An arginine on one of the target's helices offers a binder both a positive charge to pair with and a long side chain to pack against. The target is a transcriptional regulator from Burkholderiaceae, possibly a single domain of it, and the binder is a nanobody of 124 residues. All structures and binding effects here come from computer modelling, with nothing measured experimentally.

Target sequence: MDLDTYLSQVGALTVAELRARMATFGYKVKSDAQLRQWRHRYAGRLPSPENCRGLELATGGVVTRQAMRPDDWHLIWPELADAPSTDAKEAA

Starting nanobody: DVQLVESGGGLVQPGGSLRLSCAYSGSIRGIYAMDWYRQAPGKERELVAGIISVRGEPADSTNYADSVKGRFTISRDSAKNTVYLQMNSLKPEDTAVYYCNARKFAGGLLYRYWGQGTQVTVSS

Residues are numbered sequentially along each chain, not by an antibody scheme. The arginine is the target's Arg21, which forms a salt bridge with the binder's Asp35 in CDR1 and also lies near the like-charged Arg103 of CDR3. The binder's CDR2 covers the target's Phe25 and the stretch from Arg53 to Gly60, while CDR3 reaches the target's N-terminal region. Each mutant is made from the best design so far, called the reference, and compared with it.

Mutant 1 carries S53L, V54Y and E57Q in CDR2, and predicted binding is essentially unchanged. The binder's Val54 packs on the target's Glu56, Leu57 and Gly60, whereas in the mutant's shifted pose Tyr54 rests on target Lys89 and Leu53 on target Ala91. Gln57 gives up the salt bridge from binder Glu57 to target Arg53, but also escapes the like charge of target Glu56. Gains and losses may cancel, and the reference stays.

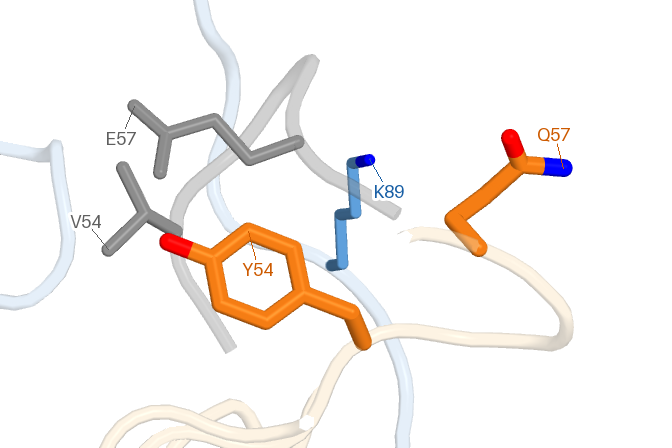
V54Y and E57Q near target Lys89, with the old binder laid onto the new pose; in the close-ups, old side chains are gray, new ones orange and target residues blue. Dashes in these pictures mark polar contacts in a single prediction; the description keeps to bonds found in a majority of the models.

Mutant 2 makes the CDR3 edit R112H, and predicted binding is reduced. The binder's Arg112 packs on target Gly11 and forms a salt bridge with target Glu17. Histidine, shorter and mostly uncharged, only grazes Gly11 and makes no bridge, and the pose shifts. Reaching Glu17 probably takes a long, positive side chain, and the arginine is retained.

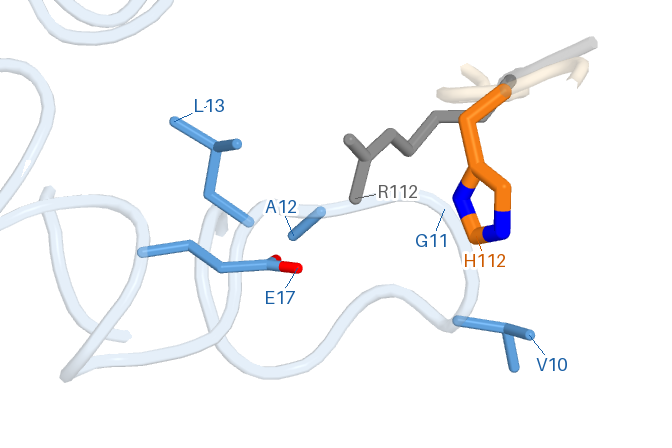
R112H with the target's Val10, Gly11, Ala12, Leu13 and Glu17.

Mutant 3, with L109Y in CDR3, is predicted to be neutral. Leucine and tyrosine alike make only glancing contact with target Gln9, so the ring seems to find little to do. The edit is not adopted.

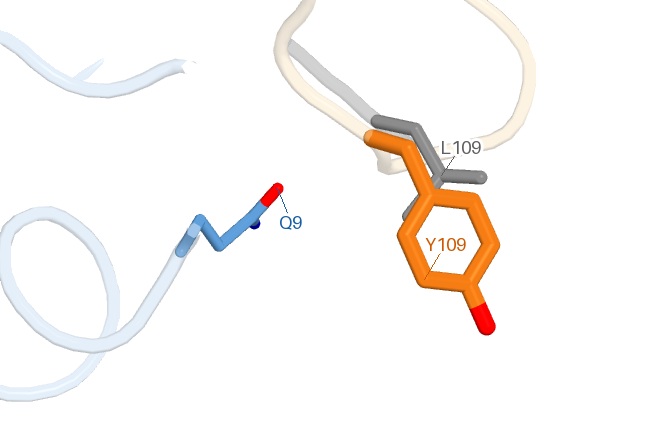
L109Y beside the target's Gln9.

Mutant 4 combines D35Y in CDR1, R55L in CDR2 and L110T in CDR3, and predicted binding is much weaker. No reliable pose emerges, so only the old contacts can guide us. The binder's Asp35 pairs with target Arg21, and its Arg55 makes a backbone hydrogen bond with target Gly60. Its Leu110 packs on the target's Tyr6, Gln9, Gly11, Ala12 and Val62, a patch that a small, polar threonine would probably cover poorly. Blame cannot be divided among the edits, and all are discarded.

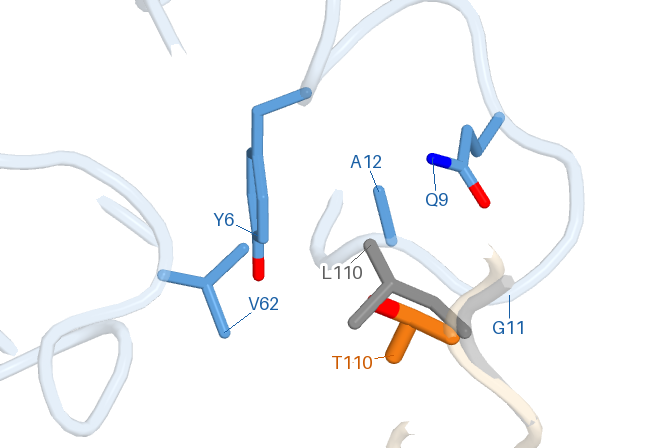
L110T laid onto the earlier design's pose, with the target's Tyr6, Gln9, Gly11, Ala12 and Val62.

Mutant 5 has Y32F in CDR1, S53Y in CDR2 and R112Y in CDR3, and it comes out far behind in the prediction. Again the binder cannot be placed with confidence. In the reference, its Tyr32 packs on target Gly60 and its Ser53 hardly reaches that residue. Tyrosine at 112 cannot form the salt bridge to target Glu17, which is a plausible contributor, though the other edits may matter too.

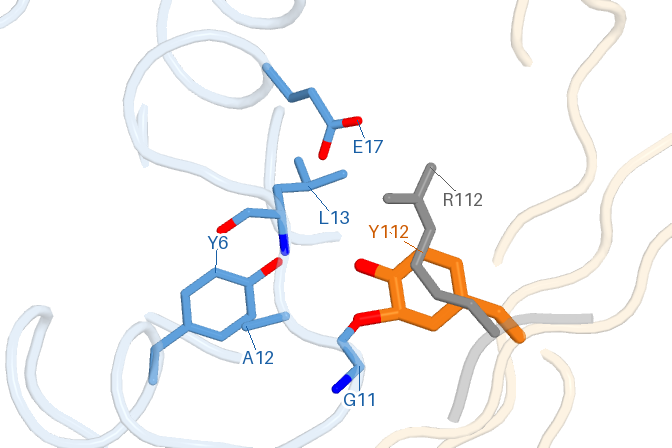
R112Y with the target's Tyr6, Gly11, Ala12, Leu13 and Glu17.

Mutant 6 pairs E57Y in CDR2 with Y111L in CDR3, and is predicted to be strongly deleterious. Its pose is too uncertain to read. The binder's Glu57 bridges to target Arg53 in the reference, while its Tyr111 only brushes target Gly11. Since mutant 1 loses the same bridge at no net cost, that loss alone is an unconvincing explanation. The bulk of Tyr57, or some role of Tyr111 in shaping its loop, may be involved.

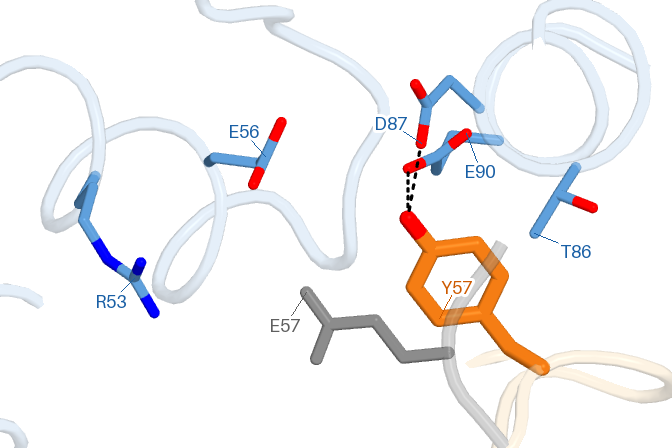
E57Y with the target's Arg53, Glu56, Thr86, Asp87 and Glu90.

Mutant 7 contains only D35W, which is predicted to impair binding severely. A large, neutral ring replaces the carboxylate that pairs with target Arg21, and no dependable pose remains. Here the damage belongs to position 35, although lost charge and added bulk cannot be told apart. The reference keeps Asp35.

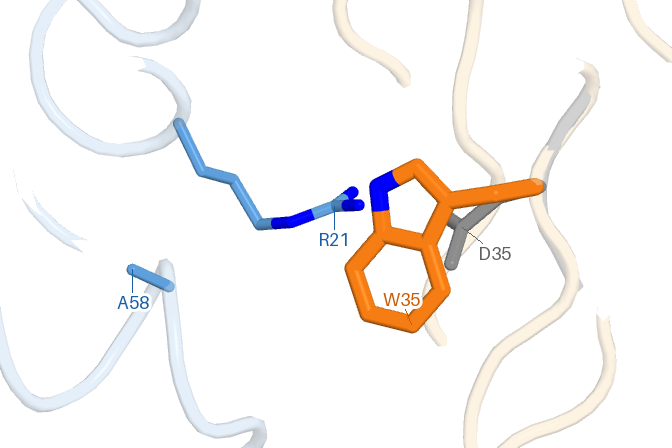
D35W laid onto the earlier design's pose, with the target's Arg21 and Ala58.

Mutant 8 introduces L110I and R112L in CDR3, and predicted binding is weaker. The binder's Ile110 keeps most of the leucine's contacts but misses target Val62. Leu112 still packs on target Gly11 but cannot bridge to Glu17. The pose shifts, and binder Gly108 loses its backbone hydrogen bond to target Gln9. The result is consistent with a need for charge at 112, though the isoleucine may share the cost.

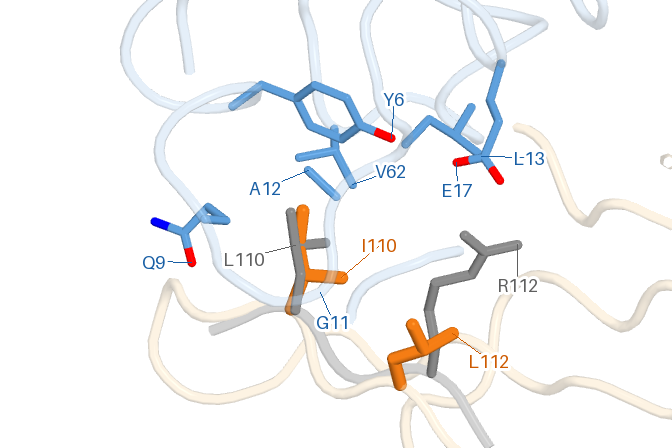
L110I and R112L with the target's Tyr6, Gln9, Gly11, Ala12, Leu13, Glu17 and Val62.

Mutant 9 makes the CDR2 edit S53R, and predicted binding is improved. Like the serine, the new arginine hardly contacts target Gly60. The differences lie elsewhere: binder Arg103 stops packing on target Arg21 and moves its hydrogen bond from the backbone of target Ala58 to that of Gly11, and binder Tyr37 loses its hydrogen bond to Arg21. These contacts do not clearly explain the gain. The mutant becomes the reference.

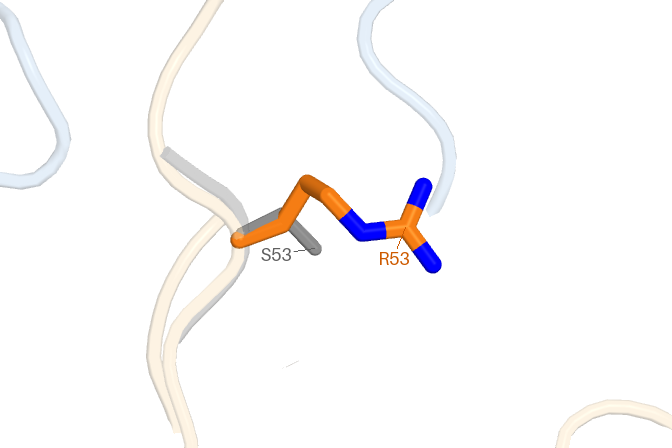
S53R, with no target residue close enough to be drawn.

Mutant 10 alters CDR1 with R29N, G30P and A33R, and predicted binding is sharply reduced. No trustworthy pose is found, even though the binder's Arg29 and Gly30 have no stable target contact and its Ala33 only skims target Arg21. Proline may deny the loop a shape that glycine allows, or Arg33 may crowd and repel Arg21. None of the edits is kept.

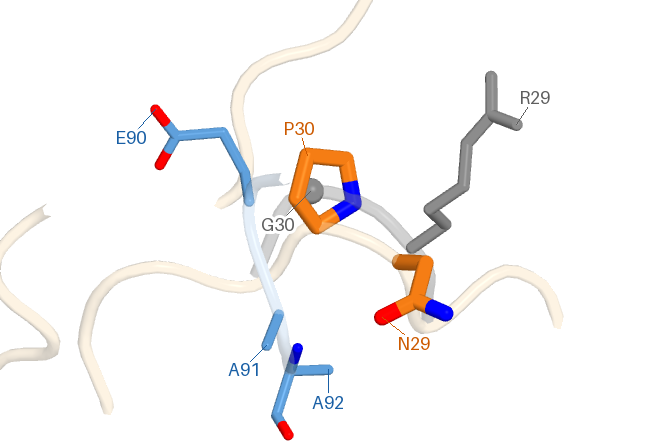
G30P and R29N laid onto the earlier design's pose, with the target's Glu90, Ala91 and Ala92.

Mutant 11 carries R29S in CDR1, R55I in CDR2 and R103D in CDR3, and it comes out ahead in the prediction. The binder's Arg103 bonds to the backbone of target Gly11 and packs on Leu13, but holds a positive charge near Arg21. Asp103 forms a salt bridge with Arg21 instead, joining Asp35. Ile55 preserves the backbone hydrogen bond to target Gly60, and position 29 still has no lasting contact. Binder Tyr32 also gains packing on target Thr59, and binder Arg112 on target Leu13. Turning repulsion into attraction is the likeliest explanation, but no mutant isolates it. All three edits enter the reference.

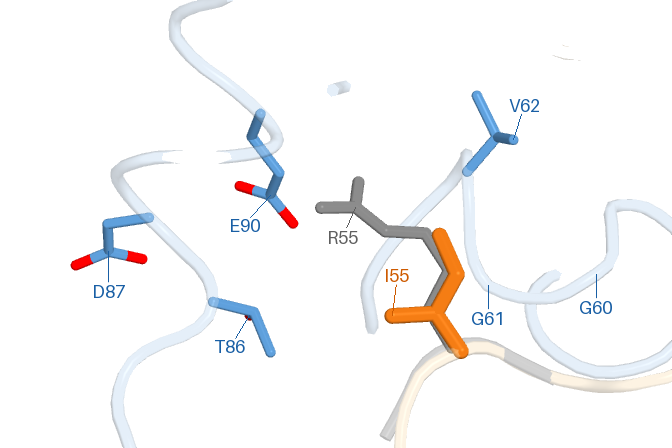
R55I with the target's Gly60, Gly61, Val62, Thr86, Asp87 and Glu90.

Mutant 12, with G108N and Y111K in CDR3, is predicted to impair binding. The backbone of binder Gly108 hydrogen-bonds to target Gln9, whereas Asn108 scarcely meets it. Binder Leu110 loses its own backbone bond to Gln9, and binder Phe105 comes off target Met1. Position 111 stays marginal to target Gly11. The loop may need glycine's flexibility to lie against Gln9, although Lys111 cannot be ruled out as a cause. The reference stands.

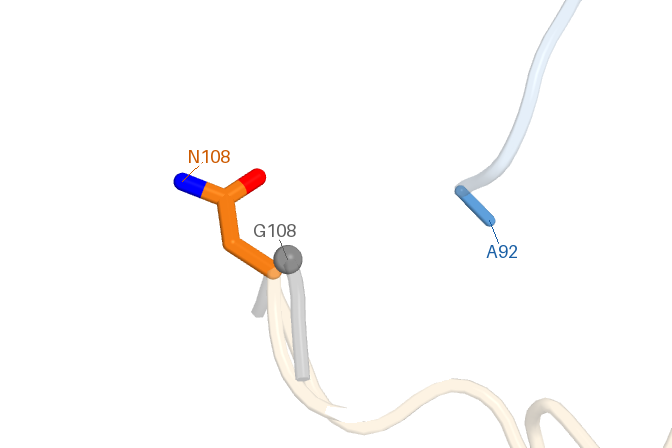
G108N with the target's Ala92.

Mutant 13 brings M34V in CDR1 and P58T in CDR2, and predicted binding is stronger. Neither position holds a steady contact with the target before or after, so the contacts offer no explanation. An effect on the binder's own loop conformations is possible. Both edits are carried forward in the new reference.

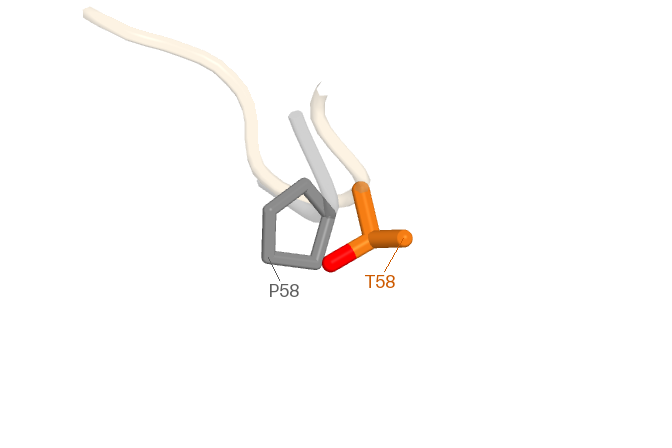
P58T, with no target residue near enough to be drawn.

Mutant 14 has Y32F and D35N in CDR1 with Y111H in CDR3, and is predicted to be deleterious. The binder's Phe32 packs on target Thr59 and Gly60 as the tyrosine does, and His111 loses only a faint contact with target Gly11. Asn35, close to aspartate in size but uncharged, gives up the salt bridge to target Arg21, although binder Tyr37 regains a hydrogen bond there. The missing charge is the leading suspect, and the edits are dropped.

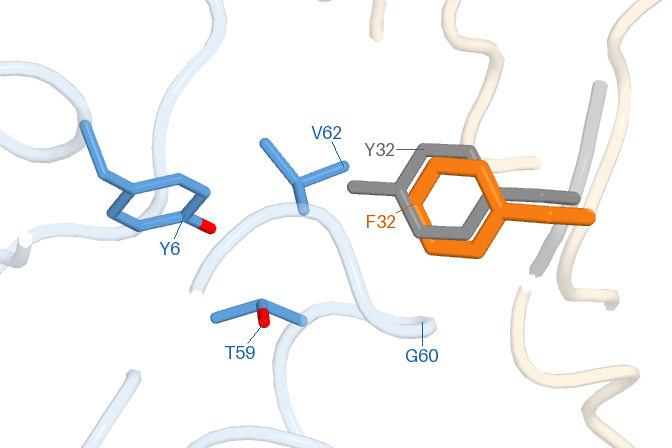
Y32F with the target's Tyr6, Thr59, Gly60 and Val62.

Mutant 15 places V54Y and G56S in CDR2, and predicted binding is greatly reduced. Of the valine's partners on the target, Glu56, Leu57 and Gly60, Tyr54 keeps only Gly60. Ser56 loses the glycine's light touch on target Thr86. Nearby, binder Ile55 no longer packs on target Val62, and binder Glu57 parts from target Arg53. The same tyrosine is tolerated in mutant 1, with different neighbours and a shifted pose, so its effect may depend on context, or the serine may be what disturbs the loop.

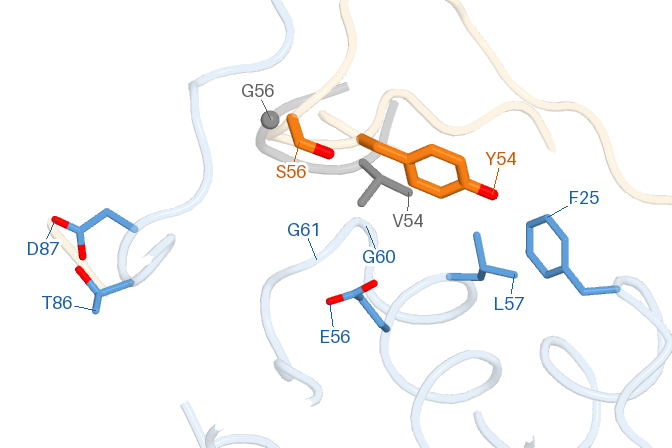
V54Y and G56S with the target's Phe25, Glu56, Leu57, Gly60, Gly61, Thr86 and Asp87.

Mutant 16 applies D35W to the current reference, and it comes out far behind in the prediction. This time there is a pose to inspect. The binder's Trp35 packs on target Arg21 and Phe25, and its Tyr37 and Asn101 gain hydrogen bonds to Arg21. However, the salt bridge from position 35 is gone, binder Arg112 now lies near the like charge of Arg21, and binder Tyr64 loses a backbone hydrogen bond with target Thr24. Even with Asp103 present, the new contacts apparently cannot replace the small acid.

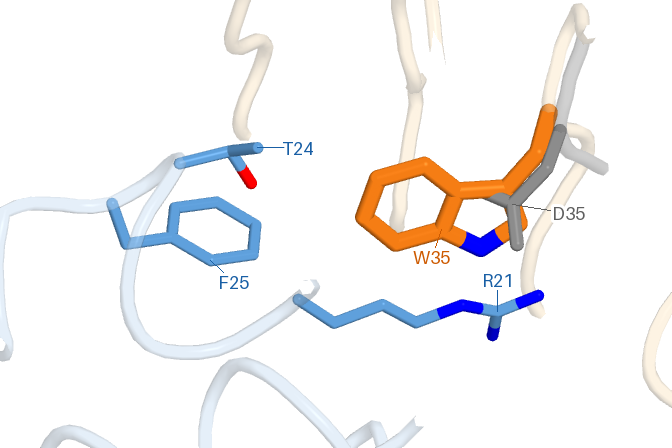
D35W with the target's Arg21, Thr24 and Phe25.

Mutant 17 combines Y32L in CDR1, I55T in CDR2 and F105R in CDR3, and predicted binding is far weaker. The binder's Leu32 only grazes target Thr59 and Gly60, where the tyrosine packs. Thr55 rests on target Thr86, losing the backbone bond to Gly60 and the packing on Val62. Arg105 keeps the phenylalanine's contact with target Val62 but loses Met1. Each edit thins the packing around this patch, and any of them could contribute.

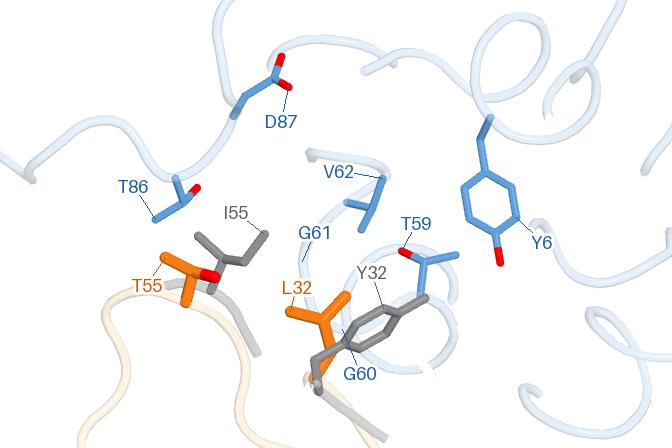
I55T and Y32L with the target's Tyr6, Thr59, Gly60, Gly61, Val62, Thr86 and Asp87.

The best design overall is mutant 13, which differs from the start by R29S, M34V, S53R, R55I, P58T and R103D. Its predicted binding is much stronger than that of the starting nanobody, and its interface is modelled with confidence.

Final nanobody: DVQLVESGGGLVQPGGSLRLSCAYSGSISGIYAVDWYRQAPGKERELVAGIIRVIGETADSTNYADSVKGRFTISRDSAKNTVYLQMNSLKPEDTAVYYCNADKFAGGLLYRYWGQGTQVTVSS

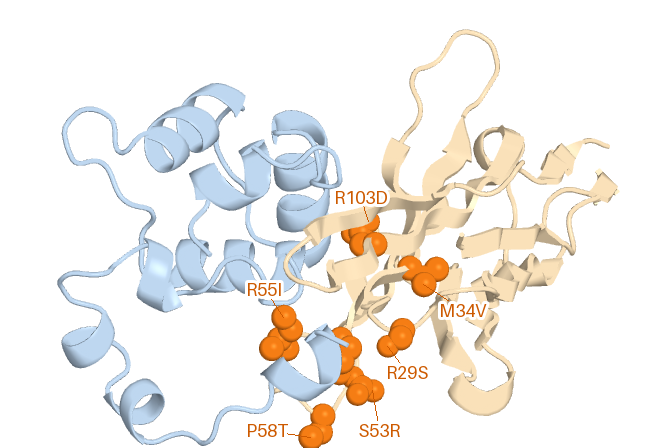
The whole final complex, with the target in pale blue, the binder in pale orange and the side chains that differ from the start as orange spheres.

Against this target, the predictions favor complementary charge above all. Target Arg21 is best met by aspartates at binder positions 35 and 103, with the firmer evidence at 35, and target Glu17 by an arginine at 112. Bulky or neutral replacements at 35 and 112 are the clearest things to avoid.

On weaker evidence, drawn from combined edits, the predictions also favor close packing around the target's Gly60 and Val62: an aromatic ring at binder position 32, valine at 54, isoleucine at 55, phenylalanine at 105 and leucine at 110. They favor keeping the backbone hydrogen bonds to target Gln9 and Gly60, and leaving the binder's glycines at 30, 56 and 108 in place. Arg53, Val34 and Thr58 of the binder accompany predicted gains that their contacts do not explain, so they are worth keeping in this nanobody but give no general rule for the site.